# Fitting a minibinder to a tetratricopeptide repeat protein

A phenylalanine lies open on one helix of our target, offering a flat, greasy ring amid tyrosines and charged side chains. The target is a tetratricopeptide repeat protein from Tenacibaculum maritimum, possibly just one domain of it, and the binder is an 80-residue minibinder with two helices. Every structure and binding outcome here is predicted; none is measured.

Target: MKHYILIFVALLVTTFSFGQRKYAADRYFKEYSYKKASELYKKLYEGGDRSQLVLERLGDCHYLNSEMKEASHWYGELLSKYASSVSPEYLFKYAQSLKSNGEQSLSDSWMLKF

Starting binder: ESLLEIMRELGDFYDEVRRRVLKKIKKRAKDDDDDDDRDRDRDRDRDRVRDRTQKLEGKAVVILTKIFIKLFKRLIKNYS

A model of the two together, with the target as the first chain:
């Protein structure tokens, strides 16, 4: 009985901690502080958050900071998992990040889906 | 196939515009530093200039991306 309460409290504390980190990451992103935002979103990812939002933000942070290899990595995972629900904007961004990396053939494939 | 070629050309134009805009933002930041005395500034001041430049670069890319997505959408609509 008592052990279930302790497990529940530990889960609540863990969830609150992830919420604080997400809030800080979102704030840095809105302030155009993409390096700081990406570091926090990556910690959320490493902590198990594989959501569409986190993948979008990781791609966007690197894309907006001109880190196209990293951007294409994150957009690639985003589109592998959420292709049917992402906005067309992400097809454009992925294709352009691939083009910037010299991957023109794959970039063309994705642009035709746009 | 001619649609793909036009899309490639617009993508190349986006890359060139993006490159030129970001280069100008970085050059302006460097020229401002060079116009100041060459005395060693405190590290905090250098970090503030770098952070502000990165924010301007990000804002520029957001604007350029939005413009070019609209152009791509119009291109596809008019071609079909």
């Amino acid at each position: 009985m008592k052990h279930y309460i302790l497990i529940f409290v530990a889960l609540l504390v863990t969830t609150f901690s992830f919420g604080q980190r997400k809030y800080a990451a979102d704030r840095y992103f809105k302030e155009y502080s993409y390096k700081k935002a990406s570091e926090l979103y990556k910690k959320l990812y490493e902590g198990g958050d594989r959501s569409q939002l986190v993948l979008e933000r990781l791609g966007d942070c690197h894309y907006l900071n001109s880190e196209m290899k990293e951007a294409s990595h994150w957009y690639g995972e985003l589109l592998s998992k959420y292709a049917s629900s992402v906005s067309p904007e992400y097809l454009f961004k992925y294709a352009q990040s691939l083009k910037s990396n010299g991957e023109q053939s794959l970039s063309d494939s994705w642009m035709l889906k746009f | 196939e001619s649609l793909l070629e036009i899309m490639r050309e617009l993508g190349d134009f986006y890359d060139e515009v993006r490159r030129r805009v970001l280069k100008k933002i970085k050059k302006r930041a460097k020229d401002d530093d060079d116009d100041d005395d060459r005395d060693r500034d405190r590290d905090r001041d250098r970090d503030r200039v770098r952070d502000r430049t990165q924010k301007l670069e990000g804002k520029a890319v957001v604007i350029l991306t939005k413009i070019f997505i609209k152009l791509f959408k119009r291109l596809i609509k008019n071609y079909s």

That phenylalanine is the target's F92. Each candidate edits the binder and is compared with the best design so far.

## 1. Y14H

Is Y14H expected to increase the binder's affinity? No, a large decrease is expected. On the binder's first helix, Y14 hydrogen-bonds to the target's Y63 and rests against its F92 and Q96. With histidine, the binder cannot be placed reliably. The smaller, more polar ring probably cannot do both jobs.

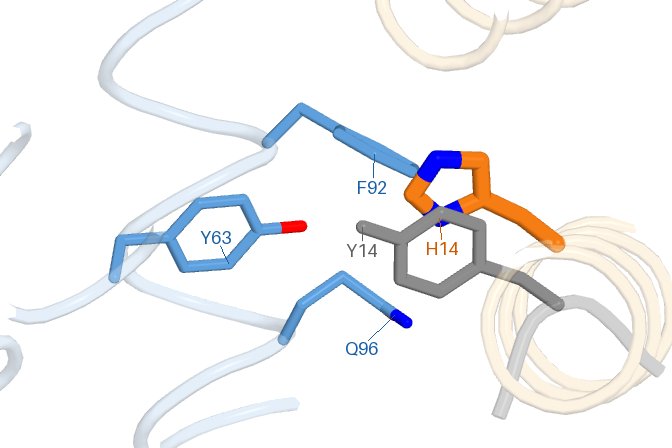
Y14H beside the target's Y63, F92 and Q96, with the old side chain gray, the new one orange and target residues blue. These views use one predicted model apiece and draw its polar contacts as dashes; a bond that most other predictions lack is treated as absent in the text.

## 2. G58I+K59L

What is G58I+K59L likely to do to binding? Likely diminish it. On the second helix, isoleucine reaches the target's Y32 and Y34, which glycine only grazes, but leucine gives up K59's contact with Y32. The binder's D15 and R18 also lose their hydrogen bonds to the target. Perhaps the added bulk shifts the binder, though neither edit is tested alone.

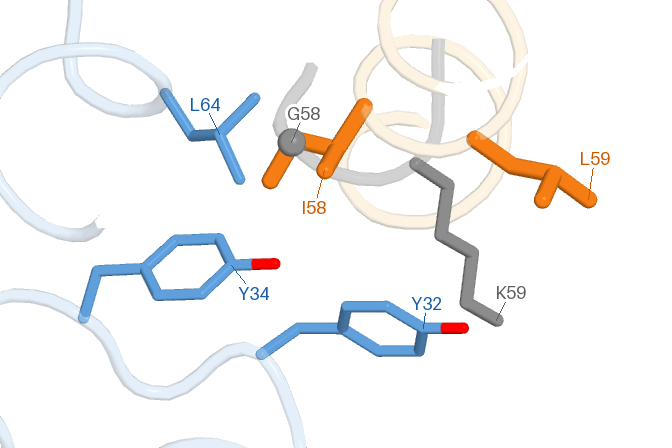
G58I+K59L with the target's Y32, Y34 and L64.

## 3. Y14H+Q54E

Does Y14H+Q54E outperform the best design so far in predicted binding? No, it underperforms badly, with no dependable placement. The binder's Q54 has no lasting target contact to lose, and Y14H already does this much damage alone.

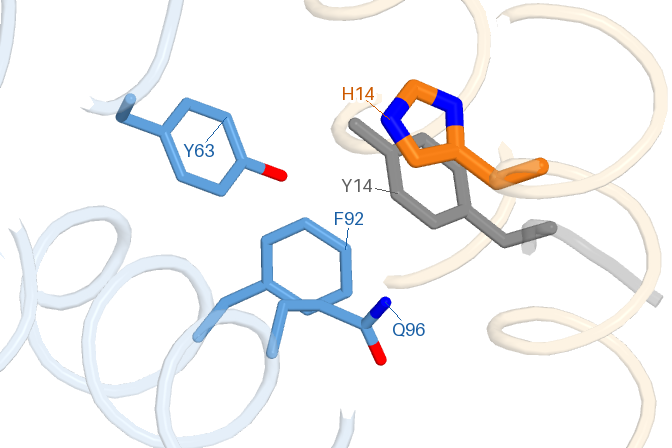
Y14H against the target's Y63, F92 and Q96.

## 4. T65D+F72L

Does T65D+F72L improve modelled binding? No, it makes it worse. Both edits sit on the second helix. Aspartate hydrogen-bonds and presses against the target's Y63, but abandons threonine's contacts with F92 and K93. Leucine keeps the target's F114 while losing F92 and M111. Thinner coverage of F92 may be the cost, but we cannot divide it between the edits.

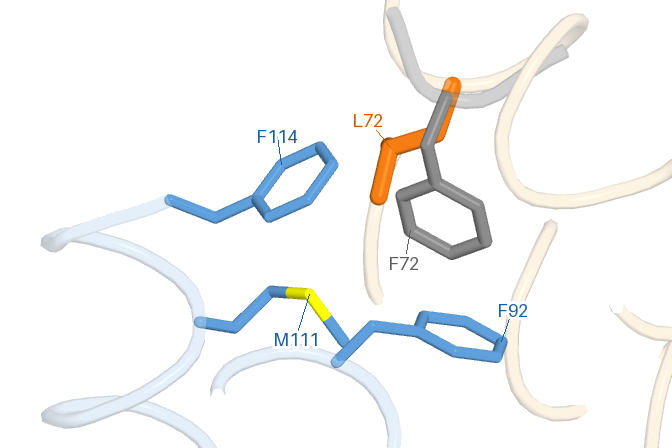
F72L among the target's F92, M111 and F114.

## 5. D15Q

Is D15Q expected to raise affinity? Yes, an increase is expected. On the first helix, D15 hydrogen-bonds to the target's Q96. Glutamine keeps that bond, adds one to Q96's backbone and leans on the target's K99. It is longer and can donate hydrogen bonds as well as accept them, which plausibly explains the fit. The binder's F68 also meets the target's F92. We carry D15Q forward.

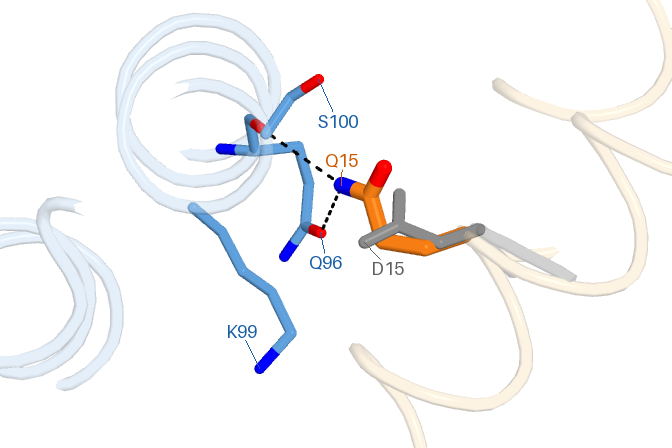
D15Q near the target's Q96, K99 and S100.

## 6. T65D

What is T65D likely to do to binding? Likely nothing. In the best design so far, T65 hydrogen-bonds to the target's Y63 and touches F92 and K93. Aspartate preserves the bond and the F92 contact, trading K93 for closer contact with Y63. The exchange appears even, and threonine stays.

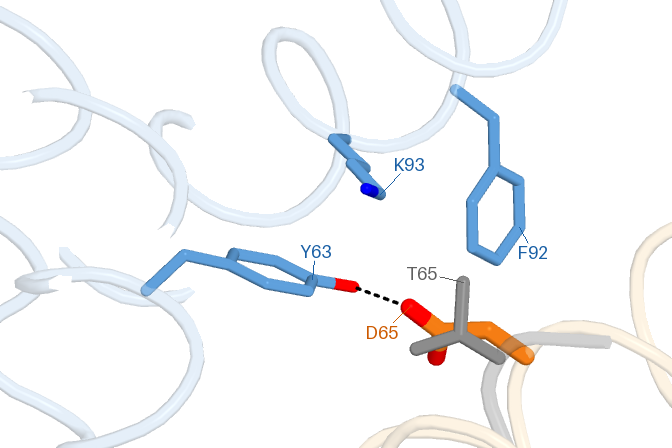
T65D with the target's Y63, F92 and K93.

## 7. L4K

Does L4K outperform the best design so far? No, it is predicted to bind less well. Near the start of the first helix, either side chain touches the target's D108 and L112, but lysine forms no salt bridge with D108. The binder's T65 also loses its bond to the target's Y63. Leucine is probably the better companion for the oily L112.

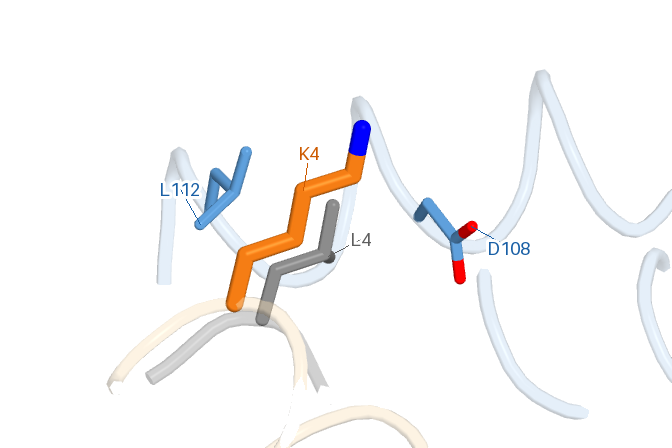
L4K beside the target's D108 and L112.

## 8. V62I+F72L

Does V62I+F72L improve predicted binding? Yes. On the second helix, isoleucine settles against the target's L64, which valine only brushes. L72 gives up the target's F92 but holds M111 and F114, and the binder's M7 gains the target's L112. The nonpolar surfaces may nest more closely, though the credit belongs to the pair. Both edits join D15Q.

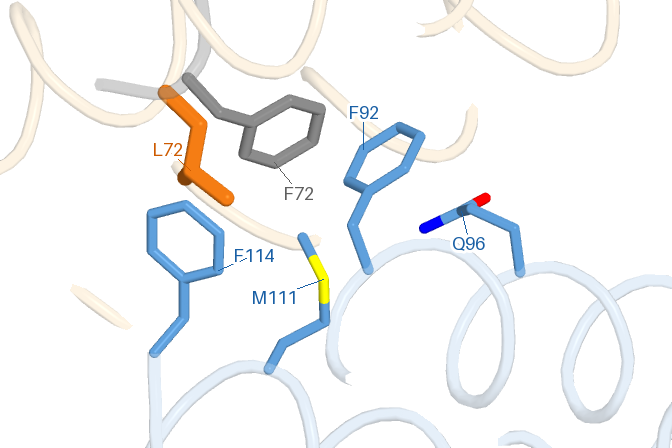
F72L with the target's F92, Q96, M111 and F114.

## 9. Q15D

Is Q15D expected to increase affinity? No, a large decrease is expected. Aspartate still bonds to the target's Q96, but loses its backbone and the contact with K99. The binder's M7 and L72 also slip off the target's L112 and M111, respectively. A new bond from the binder's G11 backbone to Q96 does not appear to compensate.

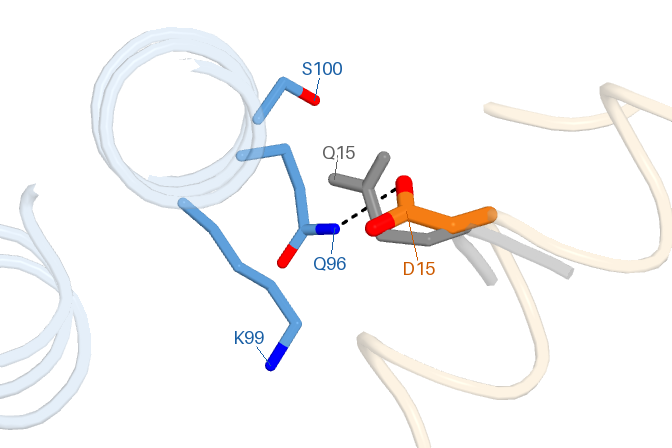
Q15D near the target's Q96, K99 and S100.

## 10. Y14H+D35A

What is Y14H+D35A likely to do to binding? Likely diminish it greatly, and no reliable complex emerges. D35, farther along the first helix, makes no consistent target contact. Losing the tyrosine that spans the target's Y63, F92 and Q96 is the likelier cause.

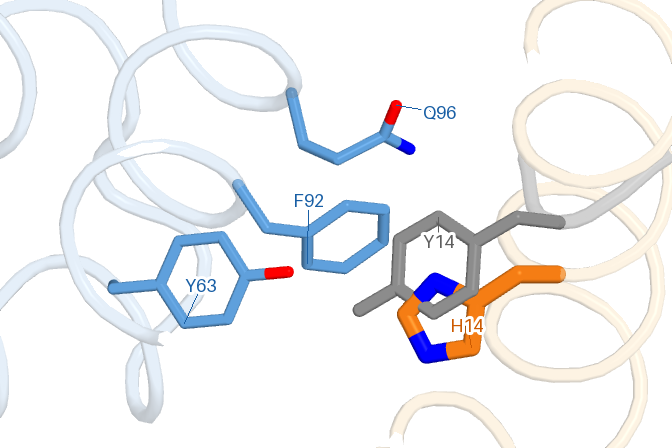
Y14H facing the target's Y63, F92 and Q96.

## 11. Y14H

Does Y14H alone outperform the best design so far? No, its predicted binding falls far short, and its placement is again uncertain. The improvements elsewhere apparently cannot replace Y14's ring and its hydrogen bond to the target's Y63.

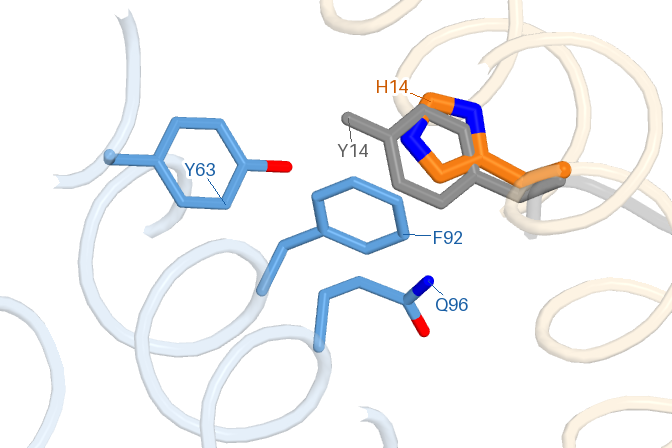
Y14H with the target's Y63, F92 and Q96.

## 12. T65D

Does T65D improve modelled binding now that I62 and L72 are present? No, it makes it much worse. As before, aspartate holds the target's Y63 and F92 and loses K93, but here the binder's I69 also leaves the target's F114. Such similar contacts do not fully explain why a once neutral edit is now costly. Its effect seems to depend on the surrounding residues.

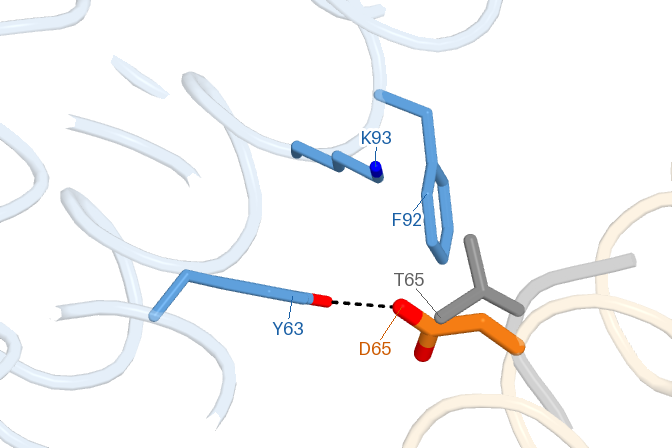
T65D among the target's Y63, F92 and K93.

## 13. G11S+Q15D

Is G11S+Q15D expected to increase affinity? No, a steep drop is expected. On the first helix, serine bonds to the target's Q96, which glycine merely skims, and aspartate forms a salt bridge with its K99. Yet the bond to Q96's backbone disappears, as do the binder's M7 contact with L112 and L72 contact with M111. Those losses mirror Q15D alone, suggesting that the new polar contacts cannot stand in for glutamine.

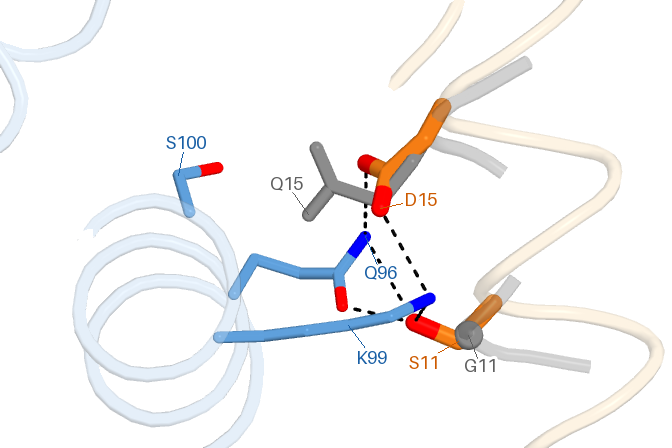
G11S+Q15D beside the target's Q96, K99 and S100.

## 14. R8K+F68L

What is R8K+F68L likely to do to binding? Likely diminish it sharply. On the first helix, lysine retains R8's salt bridge with the target's D108; on the second, leucine still touches its F92. However, the binder's M7 loses the target's L112, and I69 loses F114. Smaller side chains may keep their partners yet seat the helices less well; either edit could be responsible.

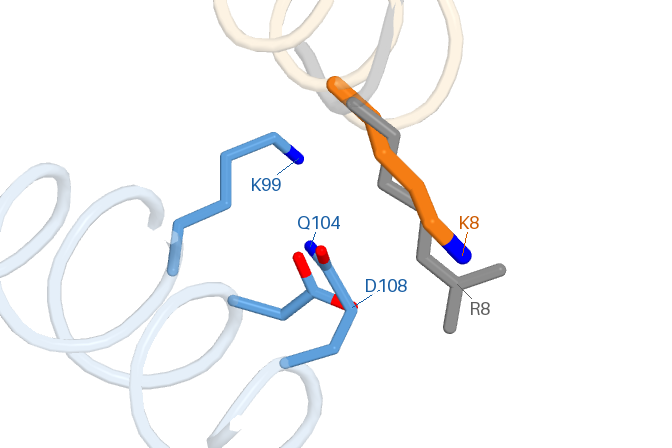
R8K with the target's K99, Q104 and D108.

## 15. R8K+I76T

Does R8K+I76T outperform the best design so far? No, the prediction is weaker binding. The salt bridge to the target's D108 survives, but near the end of the second helix, threonine loses isoleucine's contact with the target's F114. A smaller, polar side chain plausibly suits that ring less well, although lysine may share the blame.

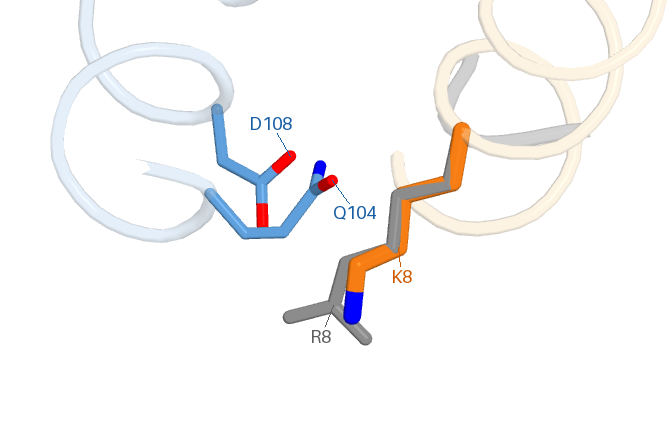
R8K near the target's Q104 and D108.

## 16. D12Q

Does D12Q improve predicted binding? No, it is roughly neutral. On the first helix, glutamine still lies against the target's K99 but cannot form aspartate's salt bridge. That charge pair seems to contribute little, perhaps because water competes for it. D12 stays.

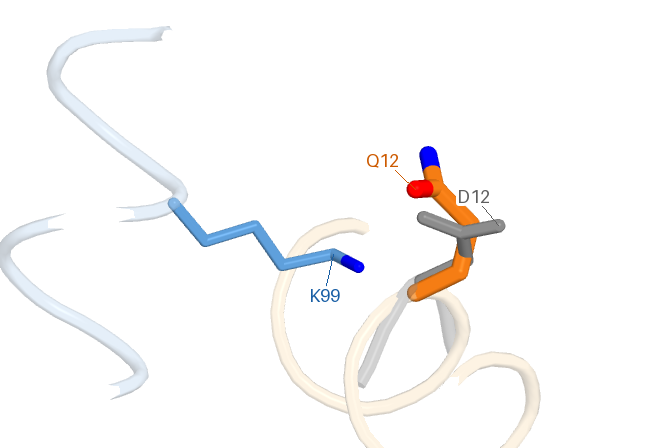
D12Q beside the target's K99.

## 17. R8H

Is R8H expected to increase affinity? No, a large decrease is expected, and the binder finds no trustworthy placement. Histidine is shorter than arginine and mostly uncharged at neutral pH, so it probably cannot sustain the salt bridge with the target's D108.

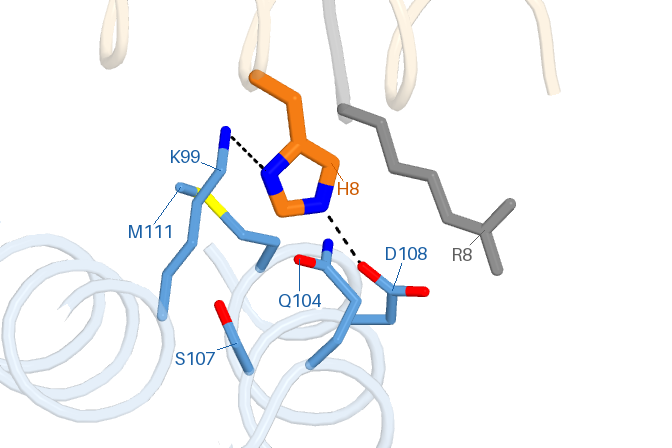
R8H with the target's K99, Q104, S107, D108 and M111.

## What this target wants from a binder

The best design overall carries D15Q+V62I+F72L. It is predicted to bind far better than the starting design, with a confidently modelled interface.

Final binder: ESLLEIMRELGDFYQEVRRRVLKKIKKRAKDDDDDDDRDRDRDRDRDRVRDRTQKLEGKAVIILTKIFIKLLKRLIKNYS

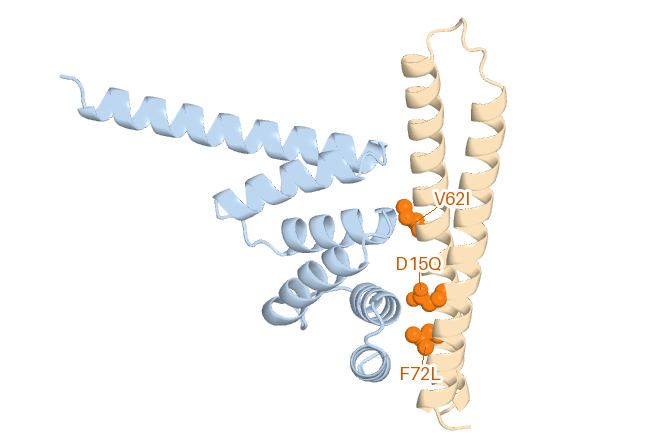
The whole final complex, with the target pale blue, the binder pale orange and side chains that differ from the start as orange spheres.

On the binder's first helix, the predictions favor tyrosine at 14, spanning the target's Y63, F92 and Q96, and glutamine at 15, reaching Q96's backbone and K99. They favor a long, positive side chain at 8 for the target's D108, with arginine the best supported, and leucine at 4 beside its L112. Position 12 accepts aspartate or glutamine.

On the second helix, the predictions favor mostly nonpolar coverage. The binder's I62 meets the target's L64, F68 meets F92, and I69, L72 and I76 gather around F114, with I62 and L72 supported only as a pair. Threonine is the safer choice at 65.

The predictions argue against histidine at 8 or 14, lysine at 4, and aspartate at 15 or, in the final setting, at 65. G58I+K59L, R8K+F68L and R8K+I76T are disfavored as pairs. Judge an edit by the whole modelled interface, because a new contact at one position can come with losses at others.